Scientist: The target is a pyridoxamine 5'-phosphate oxidase family protein from Haloarchaeobius.

Target sequence: MEHVEYVYTFGMEPDEVERRLTEQGHGTLALADEGDAYAIPISYHYDAEDERILVRLAEHEGSDKMHYAETTTTATLVLYGSPESDESWSIVVRGGLTPADDLTDAEINELYQPIRVFGEDVAELEPTFWALHPDEITGRRTGDVGEE

Starting binder: SGIFFKLMGLAAEFEKNVDDPKKALEVLEKLYDEAERYLEENIKSEKDYNLILKEVTLRVLYLKQKIENGEMDALQKKKFFHKIIFDFLNRIH

Predicted structure:
Amino acid sequence: MEHVEYVYTFGMEPDEVERRLTEQGHGTLALADEGDAYAIPISYHYDAEDERILVRLAEHEGSDKMHYAETTTTATLVLYGSPESDESWSIVVRGGLTPADDLTDAEINELYQPIRVFGEDVAELEPTFWALHPDEITGRRTGDVGEE
Amino acid sequence: SGIFFKLMGLAAEFEKNVDDPKKALEVLEKLYDEAERYLEENIKSEKDYNLILKEVTLRVLYLKQKIENGEMDALQKKKFFHKIIFDFLNRIH
């Protein structure tokens, strides 16, 4: 049996989940080709209204991320509080990952800023947009009374 | 240590100084310098180098403008600083 001395963890309330997803804007995206796992750092935009998480994926020579994005059955986004934070929390989002071709100008600006603002040639940048459609969201945090 | 740890260190420094525009801009310049140095040392394709450096430059200039004009609160500045880092890390990974 495990014997540990640590701070109790709690399930995260929906309002806190939405707040953390909105405020964080970055994490680790895990993808898979059958049993072959592939994890990458990403920035994202959480679209609470459409219940999806938008990411931009771009490649350079020698990168394989598009293969995994196209192949994965489930994508997982993991985010957690920084070491500089007084709070310990994590969120795991699991769902399907699909190409996104219906972005509004506001959504594009969140993902492409400031490239589009300056009128640069977006086609030369070869960006692809993807949407993570959450099926499960699990949030954990330390207790708010004893964590201090 | 690798580029990830260097950039995370800069993010912590930026957060510490987020309400001091002069110091925040100095950290933002360090971010640009570290990213440019990494690309010069590690990206062999001239096409990729130019595209990635352009992306970093434009994002750095955007945040610089927002800081100088007082157009972002502390949370917005910190979030965008991390966006520059993670877009860069995604691009070079």
């Amino acid at each position: 049996m495990e014997h540990v001395e640590y701070v109790y963890t709690f399930g995260m309330e929906p309002d806190e989940v939405e707040r953390r997803l909105t405020e964080q804007g970055h994490g680790t995206l895990a993808l898979a080709d059958e049993g072959d796992a592939y994890a990458i750092p990403i920035s994202y935009h959480y679209d609470a209204e459409d219940e999806r998480i938008l990411v931009r994926l771009a490649e350079h020579e020698g990168s394989d991320k598009m293969h995994y994005a196209e192949t994965t059955t489930t994508a997982t986004l993991v985010l957690y509080g920084s070491p500089e934070s007084d709070e310990s929390w994590s969120i795991v989002v699991r769902g399907g990952l699909t190409p996104a071709d219906d972005l509004t100008d506001a959504e594009i600006n969140e993902l492409y800023q400031p490239i589009r603002v300056f009128g640069e040639d977006v086609a030369e940048l070869e960006p692809t947009f993807w949407a993570l459609h959450p099926d499960e969201i699990t949030g954990r945090r330390t207790g708010d009374v004893g964590e201090e | 240590s690798g580029i990830f740890f260097k950039l995370m260190g800069l993010a912590a420094e930026f957060e510490k100084n987020v309400d001091d525009p002069k110091k925040a801009l100095e950290v933002l310049e360090k971010l640009y310098d570290e990213a440019e140095r990494y690309l010069e040392e590690n990206i062999k394709s001239e096409k990729d180098y130019n595209l990635i450096l352009k992306e970093v430059t434009l994002r750095v200039l955007y945040l610089k403008q927002k800081i100088e004009n007082g157009e972002m609160d502390a949370l917005q500045k910190k979030k965008f600083f991390h966006k520059i880092i993670f877009d860069f890390l995604n691009r070079i990974h």

The structures and binding effects here may be plausible, but all are computed, not measured.

In the binder's fourth helix, R91 touches target A58, hydrogen-bonds to the backbone of target E59 and lies near target R56. Is the target predicted to be bound less tightly after R91W?

Colleague: No, more tightly, the predictions say. Tryptophan rests against target A58 and E59, and its backbone bonds to H60. Removing a positive charge beside R56 probably helps. This mutant becomes the baseline.

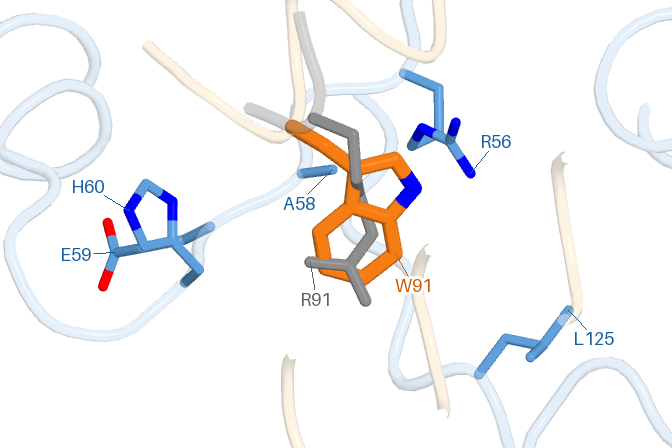
R91W near target R56, A58, E59 and H60, with the old side chain gray, the new one orange and target residues blue. In every panel, a dashed line is a polar contact in that particular model; the description keeps to bonds found in a majority of the models.

Scientist: Binder R59, in the third helix, also lies near target R56, touching P114 and bonding to the L111 backbone. Is R59E predicted to bind more weakly than the baseline, or more strongly?

Colleague: Probably neither; the prediction is roughly equal. Glutamate only grazes target P114. Relief from charge repulsion may offset the lost hydrogen bond. We keep arginine.

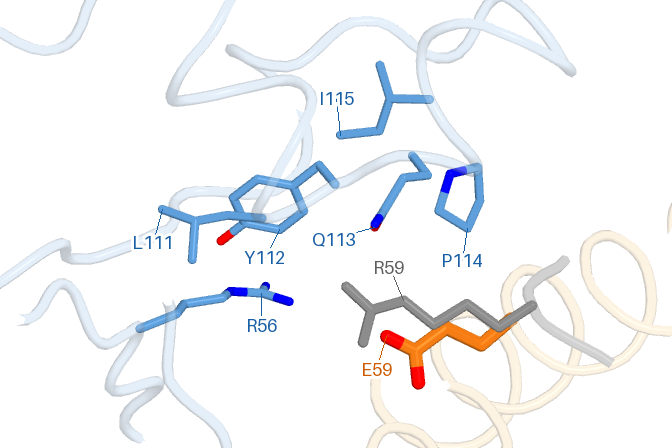
R59E with target R56, L111 and P114.

Scientist: Take I43S, L58V and F86W together. The binder's loop residue I43 brushes target H60, its L58 meets target I115, F118 and E120, and its fourth-helix F86 covers target H26, P41, I42 and S43. Where does this mutant stand?

Colleague: Behind the baseline in predicted binding. Serine has no lasting contact, and valine shifts to target P114, V117 and V122. Tryptophan keeps P41 and bonds to H26, but leaves I42 and S43. Poorer packing is plausible, though no single mutation can be blamed.

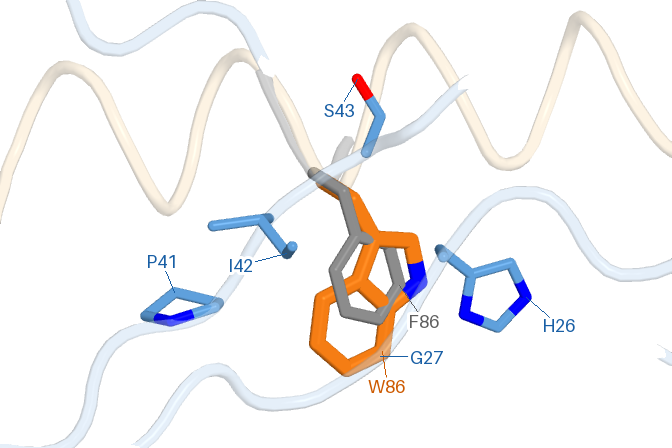
F86W with target H26, P41, I42 and S43.

Scientist: Binder K47, in the third helix, forms a salt bridge with target E126. Is K47R expected to loosen binding?

Colleague: No, it is predicted to be about as tight. Arginine keeps the charge but finds no steady partner, suggesting that the bridge contributes little. Lysine stays.

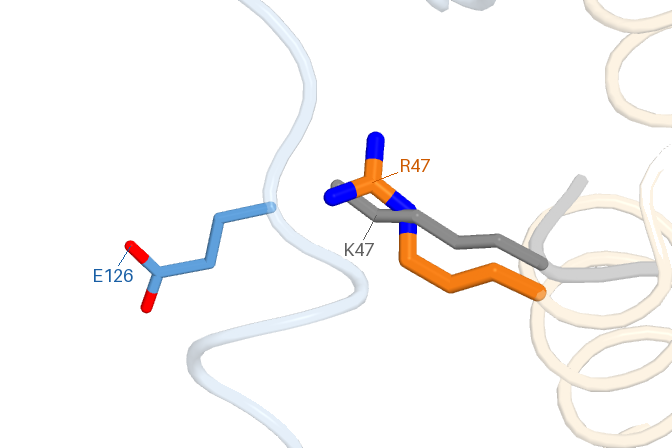
K47R with target E126.

Scientist: Consider K16Y, K54R and K79Q. Binder K16 has no regular target contact, K54 pairs with target E120, and K79 touches target E23 and bonds to the T22 backbone. Would the combination's predicted binding be weaker or stronger?

Colleague: Much weaker, by the prediction. No reliable bound arrangement emerges, so there are no new contacts to interpret. Disturbing the lysines beside target glutamates could matter, but the three effects cannot be separated.

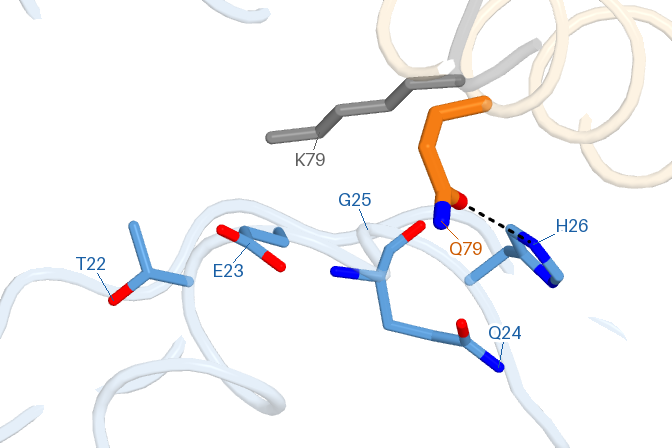
K79Q with target T22 and E23.

Scientist: In the third helix, binder E55 makes a salt bridge with target R56 and touches I115. How does E55A compare in modelled binding?

Colleague: It is predicted far behind the baseline. Alanine loses both contacts and just skims target L125. The likely cost is leaving R56 without this negative partner.

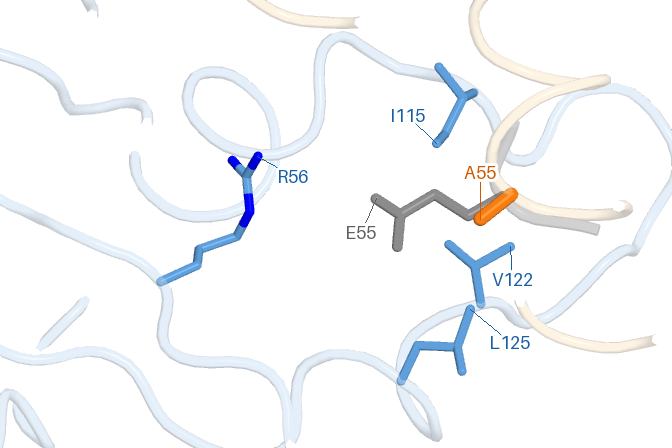
E55A with target R56, I115 and L125.

Scientist: Binder H82, in the fourth helix, leans against target H26. Will H82Y make the predicted binding less tight?

Colleague: No, the modelled binding is tighter. Tyrosine still meets target H26, and binder Q65 picks up a contact with target F118. The larger aromatic ring may cover the target histidine better. H82Y joins R91W in the baseline.

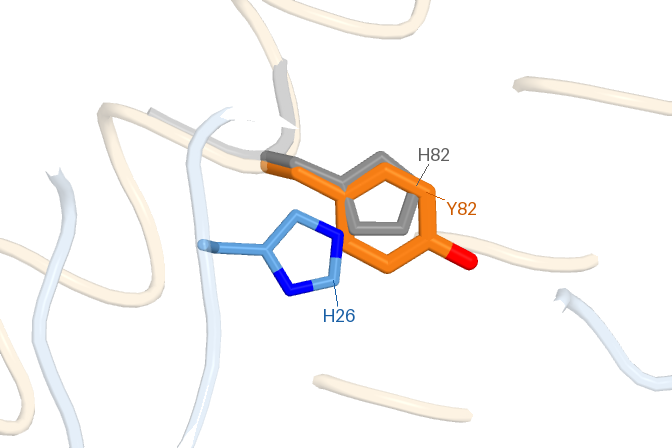
H82Y with target H26.

Scientist: With that tyrosine against target H26, is Y82R expected to weaken binding or strengthen it?

Colleague: Predicted binding is far weaker. Arginine still reaches H26, and binder Y62 gains a hydrogen bond to target Q113, but contacts from binder Q65 to target F118 and binder L75 to target E23 disappear. A flexible, charged chain seems a poor substitute for the ring.

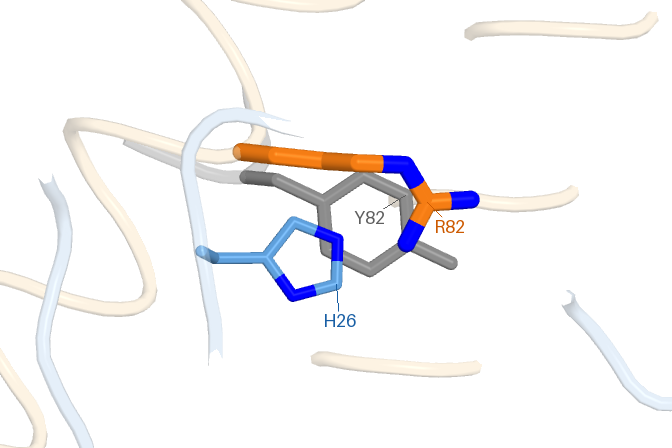
Y82R with target H26.

Scientist: The binder's loop residue I43 now lies against target H60. Where does I43Y stand?

Colleague: Behind the baseline in computed binding. Tyrosine keeps that contact and adds a hydrogen bond to H60, while binder Q65 loses target F118. These contacts don't clearly explain the decline.

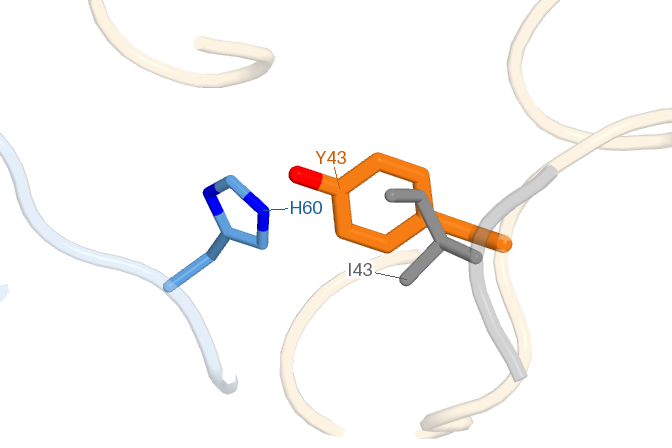
I43Y with target H60.

Scientist: Binder F86 spans target H26, P41, I42 and S43. Is the target expected to be held less tightly after F86G?

Colleague: Yes, predicted binding is far weaker, and the binder cannot be placed with confidence. Glycine removes the whole ring from this strand surface and may also destabilize the binder's helix.

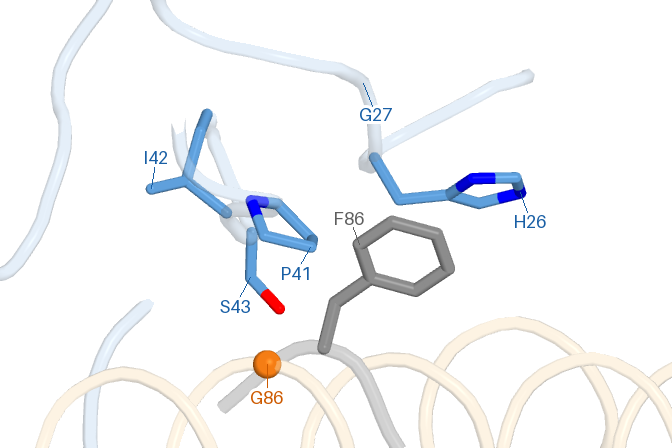
F86G with target H26, P41, I42 and S43.

Scientist: Next door, binder D87 hydrogen-bonds to target S43, and has a salt bridge and a backbone bond with target R56. Would computed binding be weaker or stronger with D87S?

Colleague: Weaker, the prediction suggests. Serine makes only slight contact with S43, and a new bond from binder K83 to the target's E110 backbone doesn't compensate. As with E55A, removing an acid that faces R56 appears costly.

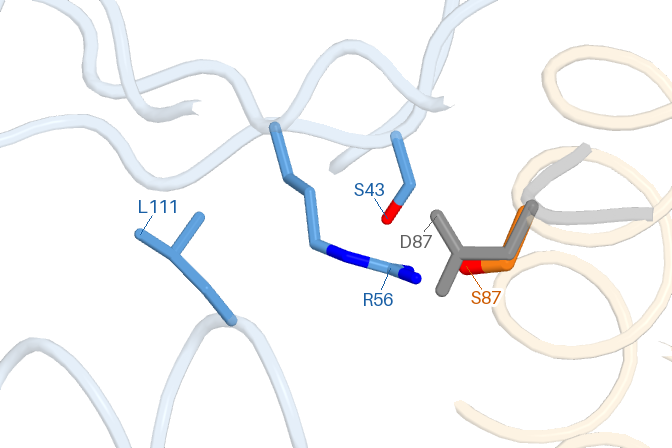
D87S with target S43 and R56.

Scientist: Back at binder F86, over target H26, P41, I42 and S43, how does F86M compare?

Colleague: Its predicted binding trails the baseline, though less than with glycine. Methionine keeps target H26, I42 and S43 but misses P41, and binder Q65 loses target F118. A flexible hydrophobic chain apparently replaces only part of what the flat ring provides.

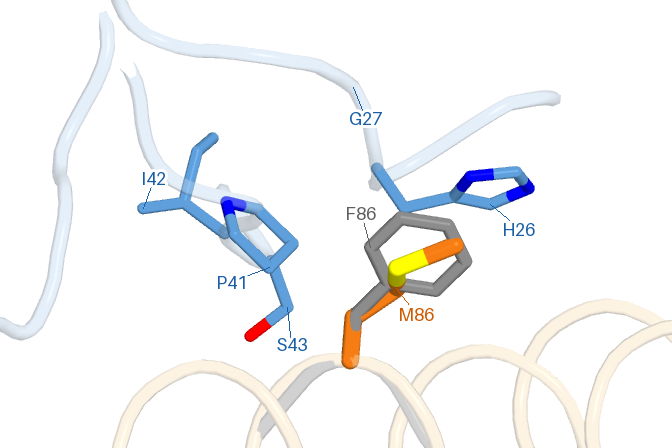
F86M with target H26, P41, I42 and S43.

Scientist: Binder Y82 rests against target H26. Is Y82E predicted to loosen binding?

Colleague: Yes, greatly, according to the prediction, which yields no dependable complex. Since both charges fare badly here, the position probably prefers an uncharged ring. Tyrosine stays.

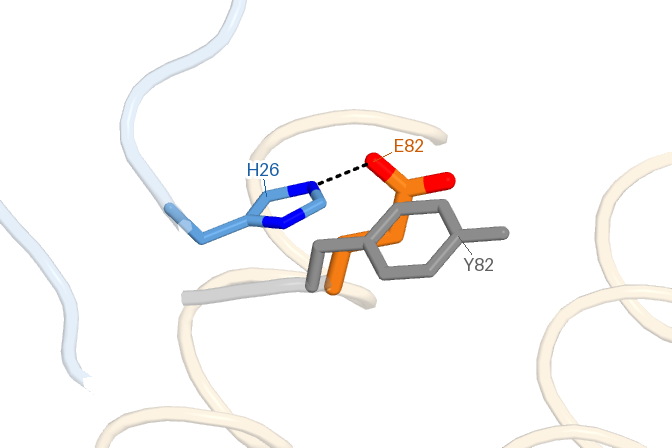
Y82E with target H26.

Scientist: Binder L75, in the fourth helix, touches target E23. Is L75I expected to bind more weakly or more strongly than the baseline?

Colleague: Probably neither; the two are modelled as about equal. Isoleucine hardly reaches E23, and binder L58 and Q65 lose target E120 and F118, respectively. Those contacts seem dispensable, so we simply keep leucine.

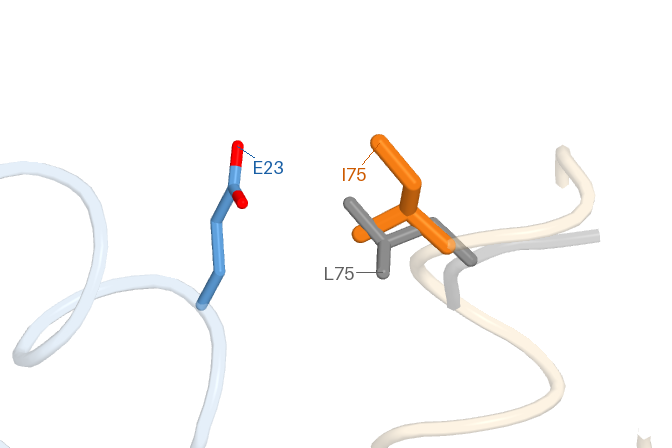
L75I with target E23.

Scientist: Now combine R59Q, N90Q and W91I. Binder R59 lies near target R56, touches P114 and bonds to the L111 backbone. Binder N90 bonds to the backbones of target P41 and A58, and through its own backbone to K65. Binder W91 lies against target A58 and E59. Where does this mutant stand?

Colleague: Ahead of the baseline in predicted binding. Binder Q59 keeps target P114 without a like charge near R56. Binder Q90 nestles against target I42, L57 and K65, bonding to K65 and the R56 and A58 backbones. Binder I91 only brushes target R56, A58, H60 and K65.

The longer glutamine at 90 may fill its site better, but the gain belongs to the three mutations together, and all are kept. That isoleucine is tolerated also hints that R91W helped mainly by removing charge.

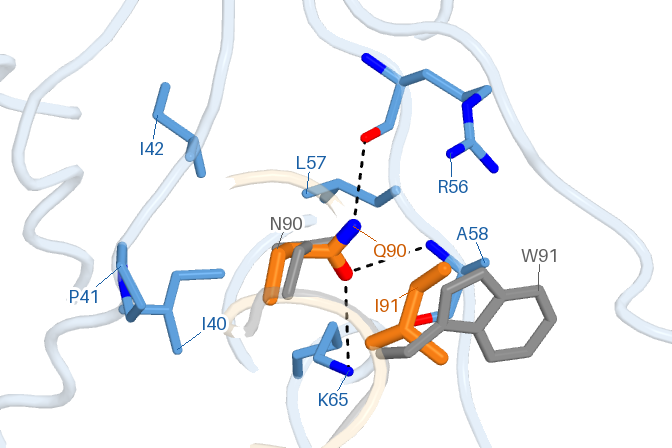
N90Q and W91I with target I42, R56, L57, A58 and K65.

Scientist: Which design is best overall?

Colleague: That one, carrying R59Q, H82Y, N90Q and W91I. It is predicted to bind far better than the starting design, with a confidently modelled interface.

Final binder: SGIFFKLMGLAAEFEKNVDDPKKALEVLEKLYDEAERYLEENIKSEKDYNLILKEVTLQVLYLKQKIENGEMDALQKKKFFYKIIFDFLQIIH

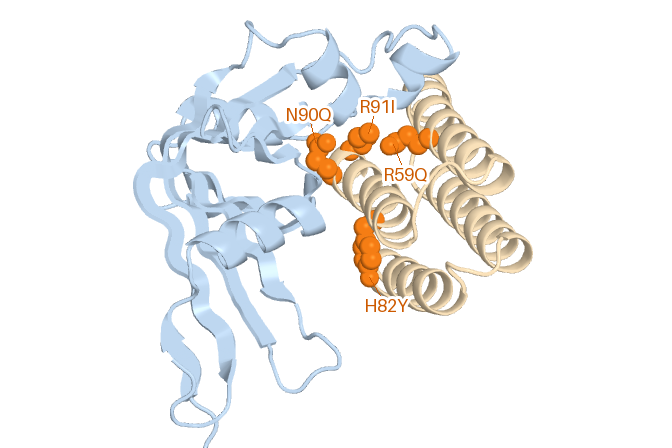
The final complex, with the target pale blue, the binder pale orange and side chains that differ from the start as orange spheres.

Scientist: So what does this target want from a binder?

Colleague: The predictions favor an interface carried by the third and fourth helices. They want aromatic rings at binder 82 and 86: tyrosine against target H26, and phenylalanine across H26, P41, I42 and S43. Around target R56, they favor acids at binder 55 and 87 and an uncharged residue at 91. Glutamines at binder 59 and 90 are supported only in combination with I91.

Binder L58, L61 and Y62 cover the target's P114 to E120 stretch, and binder K54 and K79 sit beside target glutamates, though none is tested alone. Binder positions 47, 59 and 75 tolerate the substitutions tried.

The predictions argue against charge at binder 82, shrinking F86, removing either acid facing R56, and tyrosine at binder 43, where even an added hydrogen bond comes with weaker computed binding.